# Side-chain edits to a helical minibinder against a YbaB/EbfC family protein

The starting design was a 77-residue minibinder that laid two helices against a YbaB/EbfC DNA-binding family protein from Gordonia. All structures and binding outcomes described here were computed, not measured.

Target sequence: MARAMDELEARAQCQLDALYGVQERIGEVRTVEGSADGCVRVEVDGAGGLVGLRFSPTAPRLGADALATVIVETATRAAHRALSERAVITADFVERFTDLISCTTTQSDPRN

Starting design: PMSPAERATDARLLSNMLEALETLRVVVREGKERGHFEKIRRLLRIAGKLVRIAVPLLSPESQRRVERAFEEVVEEV

Predicted starting complex, target first:
Amino acid sequence: MARAMDELEARAQCQLDALYGVQERIGEVRTVEGSADGCVRVEVDGAGGLVGLRFSPTAPRLGADALATVIVETATRAAHRALSERAVITADFVERFTDLISCTTTQSDPRN
Amino acid sequence: PMSPAERATDARLLSNMLEALETLRVVVREGKERGHFEKIRRLLRIAGKLVRIAVPLLSPESQRRVERAFEEVVEEV
């Protein structure tokens, strides 16, 4: 029936708008981590991508192998935090997405 | 590797998307029988955007399942 299709379209658009919001929230995620000795600083985005890497003037003194290890360890901590923030954002969306057919029962539900 | 909480979120999102896509497939079939081709086009456009944006939130295995389900909806047309 045409009315049912119109209602589904409205609910789908509502969910699409919510998903654009999720994409924006994830795009705002930035985590910065520094190594314990201050030689390395990394920045990671919400997708887990490395978007910044900086060294102190003393970083080359570590030697290549030690520096590589510190970079990986620092980036791993940053990525873990960024992915944790992304997981929270995703879980919140999943609760609102649950009733695509019944989109009016999602975040606008007055139960809270 | 995913944490237990991340696996649970993945399973819930996957389940919801597969159910929604199956509902969409049925609605597209019925709409086609009644000649509602412009409404079908709008629904598919919205659904396509939903899938493209949501897929990166899923595990690789779940991504494949959702993409296949969406292909089945498109084939219904």

The binder's first helix ran from target T90, V94 and F97 across to target M5 and L8. Its second followed the target's N-terminal helix, forming salt bridges with D6 and E9 and covering L16 and L19. Each trial edited the best design so far, called the reference. Edited positions are always the binder's.

## Trial 1

The edits were V to F at position 27, which touched target M5 and L8, and K to E at position 39, which touched target A2 and M5 and paired with D6.

This binder was predicted to bind more weakly than the reference. F27 also reached target M1 and A4, but E39 kept only M5. Placing a negative charge near target D6 probably cost more than the ring added.

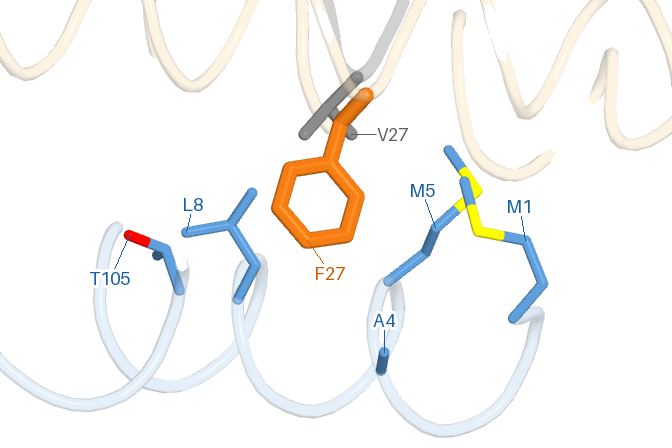
V to F at position 27 near target M1, A4, M5 and L8, with the old side chain gray, the new one orange and target residues blue. In every panel, a dashed line is a polar contact in that particular model; the discussion ignores those that don't recur across predictions.

## Trial 2

K to N at position 39 replaced the partner of target D6, and I to L at position 53 altered a contact with target L19, Y20 and Q23.

The modelled grip was about as tight as before, and the reference stayed. N39 hydrogen-bonded to target D6 and binder R42 paired with it, perhaps compensating for the lysine. L53 traded target Q23 for L16.

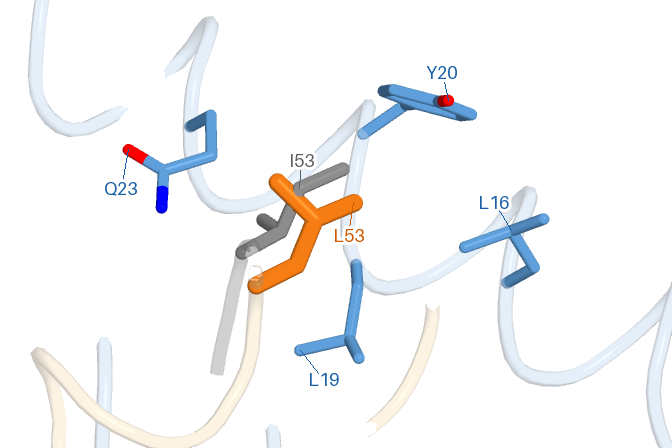
I to L at position 53 beside target L16, L19, Y20 and Q23.

## Trial 3

The edits were R to K at position 12, which grazed target V94; T to D at position 23, which had no steady contact; and K to F at position 49, which lay on target L16.

Together they hurt predicted binding. K12 met target V94, D23 paired with R11 and F49 stayed on L16, while binder L57 left target T90. These contacts did not clearly explain the decline.

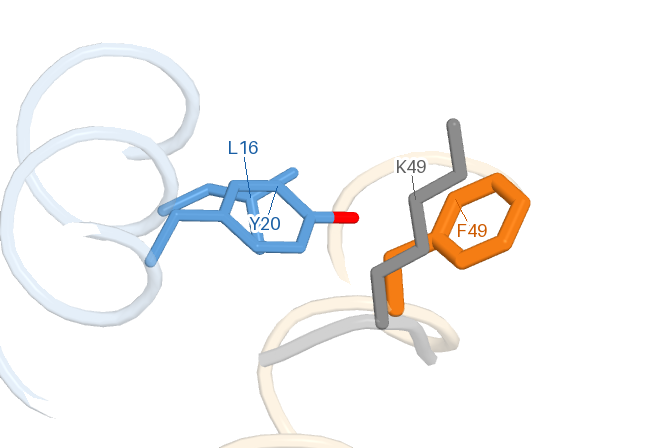
K to F at position 49 beside target L16 and Y20.

## Trial 4

This trial combined R to P at position 12, L to K at position 24 and V to P at position 27. The old residues brushed target V94, brushed L8, and rested on M5 and L8, respectively.

Predicted binding was far weaker, and no reliable complex emerged. Prolines in the body of the first helix probably disrupted its backbone hydrogen bonds.

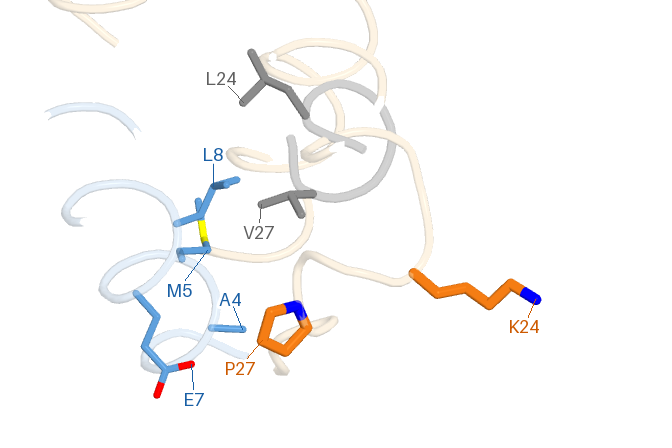
V to P at position 27 and L to K at position 24, overlaid on the reference pose near target M5 and L8.

## Trial 5

The edits were N to T at position 16, which contacted target F97 and T98; I to H at position 46, which covered E9, A12 and Q13; and P to Q at position 56, which made a backbone hydrogen bond with target R86.

The expected grip was much looser. T16 added target I101 and Q56 hydrogen-bonded to Q23, but H46 retained only E9. Lost packing around target A12 was a plausible cause.

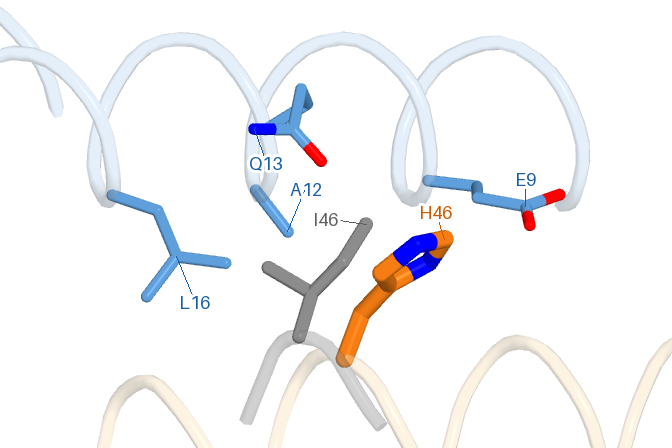
I to H at position 46 beside target E9, A12, Q13 and L16.

## Trial 6

L to F at position 13 replaced a contact with target V94. L to M at position 50 changed the residue covering target A12, Q15, L16 and L19.

The pair helped predicted binding and became the reference. F13 touched target L19, F93, V94 and F97, M50 kept the leucine's partners, and binder N16 and E19 reached target I101. The ring probably filled a hydrophobic space between the target helices, although neither edit was tested alone.

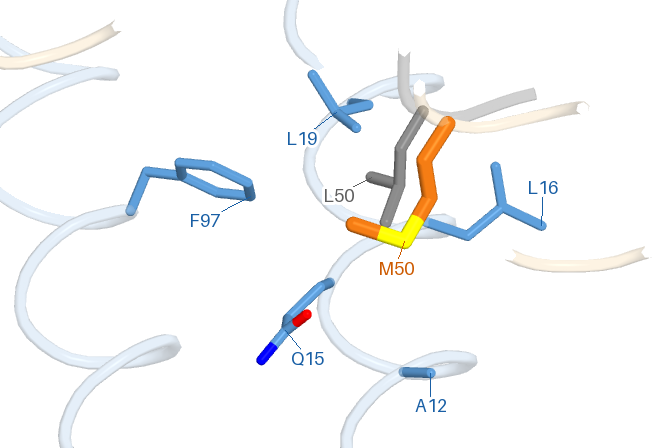
L to M at position 50 among target A12, Q15, L16, L19 and F97.

## Trial 7

F to L at position 13 removed that ring. It came with E to G at position 19, which touched target I101, and L to F at position 57, which skimmed target V22, I26 and R86.

This binder was predicted to bind more weakly. L13 held only target F97 and G19 lost its contact. F57 settled on target V22, I26 and T90, apparently without making up the deficit.

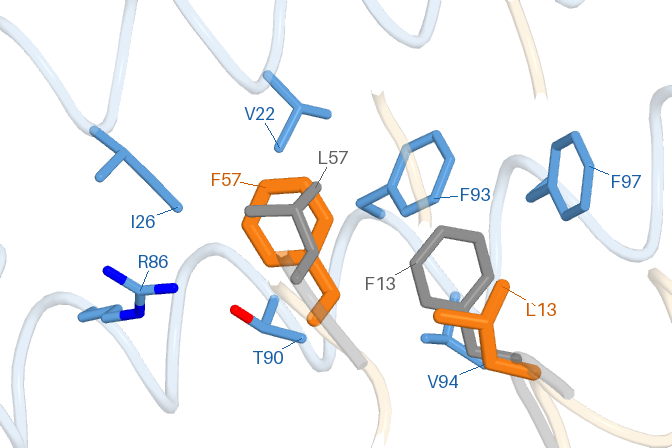
F to L at position 13 and L to F at position 57, with target V22, I26, T90, F93, V94 and F97.

## Trial 8

The edits were F to Y at position 13, within the cluster around target F93; E to L at position 19, beside target I101; and I to M at position 53, on target L19, Y20 and Q23.

The predicted grip was far looser, with no dependable binding arrangement. A tyrosine hydroxyl may have been hard to accommodate among nonpolar side chains, though the other edits could have contributed.

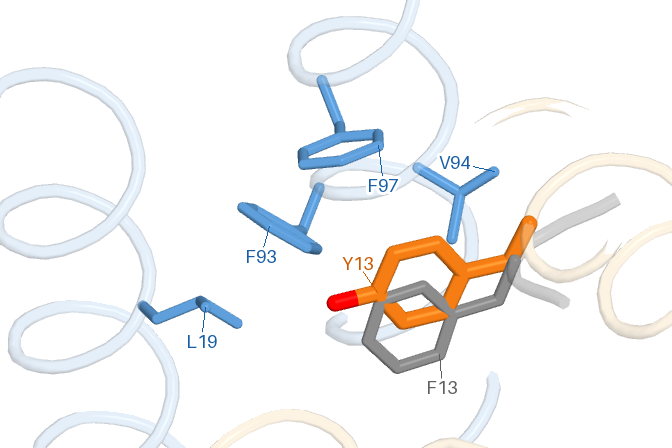
F to Y at position 13 near target L19, F93, V94 and F97.

## Trial 9

K to H at position 39 replaced the salt bridge to target D6, and M to L at position 50 restored the original residue over target A12, Q15, L16 and L19.

The change hurt modelled binding. H39 hydrogen-bonded to target D6, but L50 held only Q15 and L19, and binder F13 lost target L19. Flexible methionine may have fitted better alongside F13.

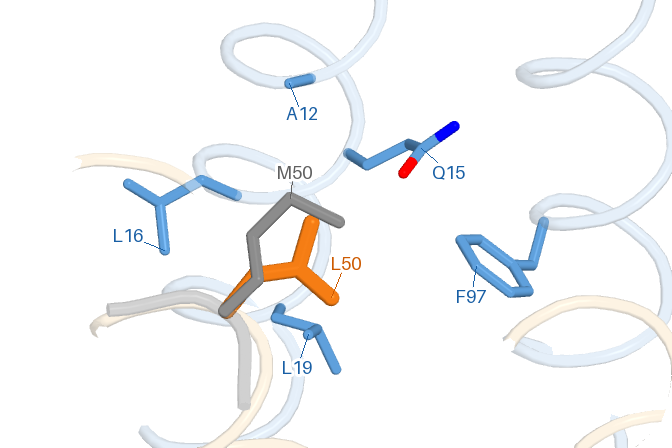
M to L at position 50 among target A12, Q15, L16, L19 and F97.

## Trial 10

The edits were N to S at position 16, which contacted target F97, T98 and I101; H to V at position 36, on A2 and M5; and I to F at position 53, on L19, Y20 and Q23.

Binding was computed to be weaker. S16 kept the hydrogen bond to target T98 but lost I101, and V36 lost A2. Both F53 and binder F13 came off target L19, suggesting poorer central packing.

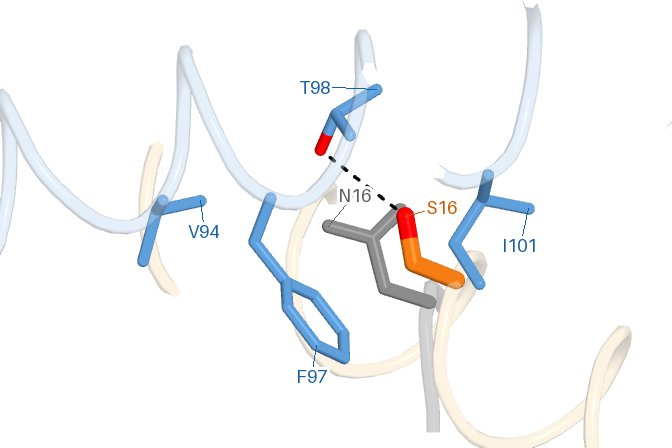
N to S at position 16 beside target V94, F97, T98 and I101.

## Trial 11

This trial made E to V at position 19, beside target I101; E to Q at position 22, which had no steady partner; and I to M at position 53, on target L19, Y20 and Q23.

The expected grip was about the same, so the reference stood. V19 kept target I101, Q22 stayed free, and M53 preserved packing on target L19 and Y20. This tolerance cast further suspicion on the tyrosine in trial 8.

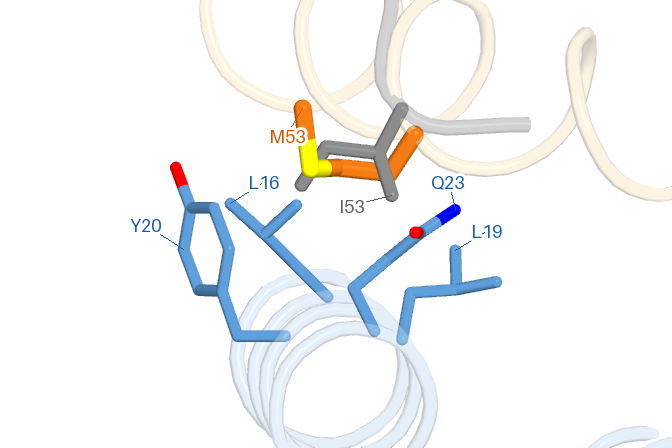
I to M at position 53 beside target L16, L19, Y20 and Q23.

## Trial 12

F to I at position 13 and M to Y at position 50 replaced residues that approached target L19 from the F93 and L16 sides, respectively.

These edits hurt predicted binding. I13 touched only target V94, Y50 lost A12, and the hydrogen bond from binder N16 to target T98 disappeared. The hydrophobic centre probably fitted less closely.

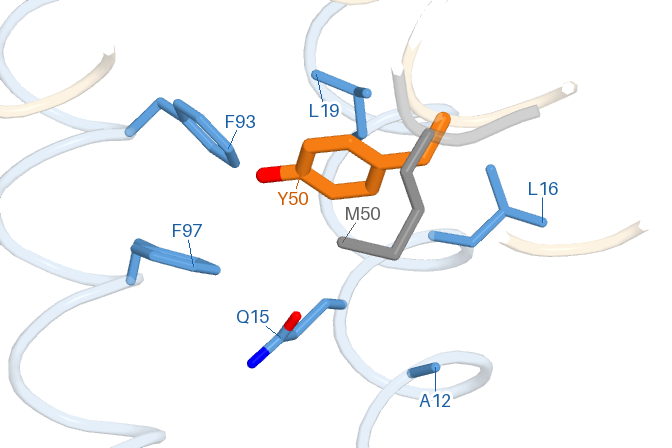
M to Y at position 50 among target A12, Q15, L16, L19, F93 and F97.

## Trial 13

E to Y at position 22 and V to N at position 26 changed residues without steady contacts. V to F at position 27 enlarged the side chain on target M5 and L8.

This binder was predicted to bind as strongly as the reference, which was retained. Y22 and N26 stayed unengaged, while F27 again added target M1 and A4. That pointed to E39 as the likelier liability in trial 1.

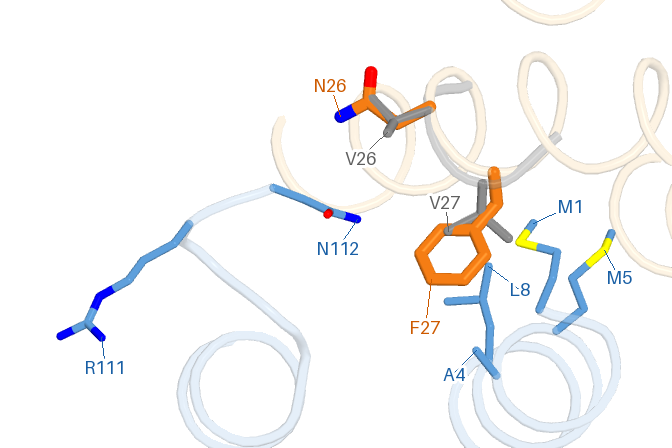
V to F at position 27 and V to N at position 26, with target M1, A4, M5 and L8.

## Trial 14

The edits were R to I at position 12, on target V94, and G to P at position 31, which grazed target M1 and M5.

The modelled grip was about as tight, and neither edit was kept. I12 still touched target V94, and P31 made no steady contact. Proline was perhaps tolerated here because it lay near the helix's end.

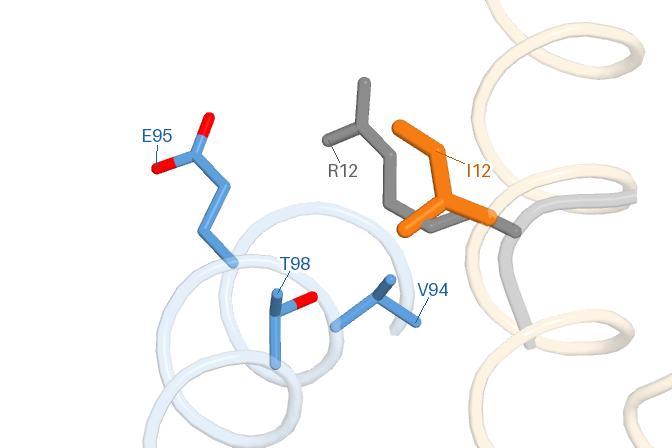
R to I at position 12 beside target V94, E95 and T98.

## Trial 15

The edits were T to K at position 9, on target T90, A91 and V94; E to V at position 19, on I101; and I to W at position 46, on A12 and L16.

They greatly hurt predicted binding, leaving no credible placement on the target. Since V19 had been tolerated, crowding by K9 or W46 was the likelier cause.

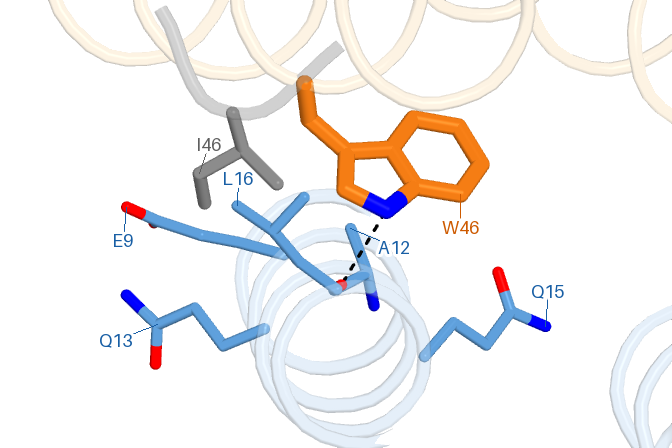
I to W at position 46 near target E9, A12, Q13, Q15 and L16.

## Trial 16

F to Y at position 13, among target L19, F93, V94 and F97, was paired with R to Y at position 42, the salt-bridge partner of target E9.

Predicted binding was far weaker, without a trustworthy complex. The repeated result with Y13 suggested an unfavorably buried hydroxyl, although losing the arginine may also have mattered.

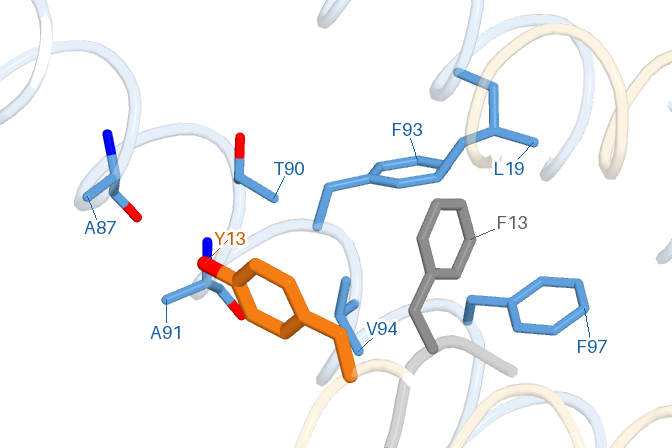
F to Y at position 13 near target L19, T90, F93, V94 and F97.

## Trial 17

The edits were V to I at position 27, on target M5 and L8; K to A at position 39, paired with D6; and K to R at position 49, on L16.

The computed grip was looser. I27 and R49 kept their partners, whereas A39 lost target A2 and D6, and binder F13 slipped off target L19. The missing salt bridge probably contributed.

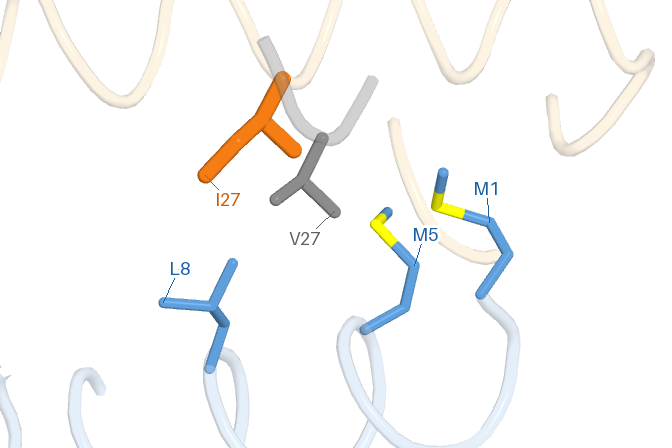
V to I at position 27 beside target M1, M5 and L8.

## Trial 18

The edits were R to K at position 12, on target V94; A to Y at position 47, which had no steady contact; and P to Q at position 56, which brushed target R86.

The combination helped predicted binding and became the reference. K12 added a salt bridge with target E95, Y47 reached A12, and Q56 hydrogen-bonded to Q23 and, through backbone, to R86. These additions probably reinforced the edges of the interface. K12 and Q56 had each appeared in a poorer variant, and no single edit could be credited.

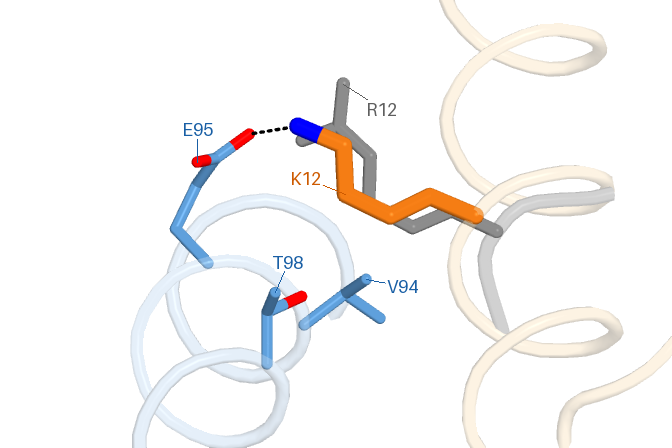
R to K at position 12 beside target V94, E95 and T98.

## The resulting design and the target's preferences

The best design combined the edits of trials 6 and 18. Its interface was confidently modelled, and it was predicted to bind far better than the start.

Final design: PMSPAERATDAKFLSNMLEALETLRVVVREGKERGHFEKIRRLLRIYGKMVRIAVQLLSPESQRRVERAFEEVVEEV

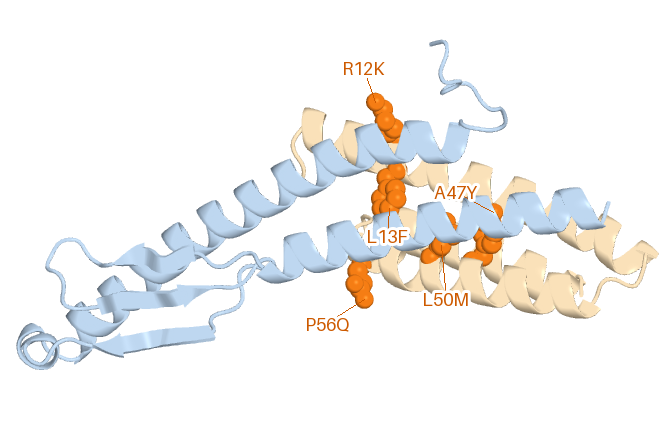
The final complex, with the target pale blue, the binder pale orange and side chains differing from the start as orange spheres.

The predictions favored a closely fitted hydrophobic centre: binder F13 against target L19, F93, V94 and F97, M50 over L16 and L19, I46 over A12, and a nonaromatic I, L or M at position 53. Binder Y47 extended this packing. Around it, they favored polar partners: binder K39 for target D6, R42 for E9, K12 for E95, N16 for T98 and Q56 for Q23.

Because edits came in groups, the cautions were inferences. The predictions disfavored tyrosine or smaller aliphatic residues at position 13, glutamate or alanine at 39, histidine or tryptophan at 46, and prolines in mid-helix. Extra contacts with the target's N-terminal tip brought no evident predicted gain.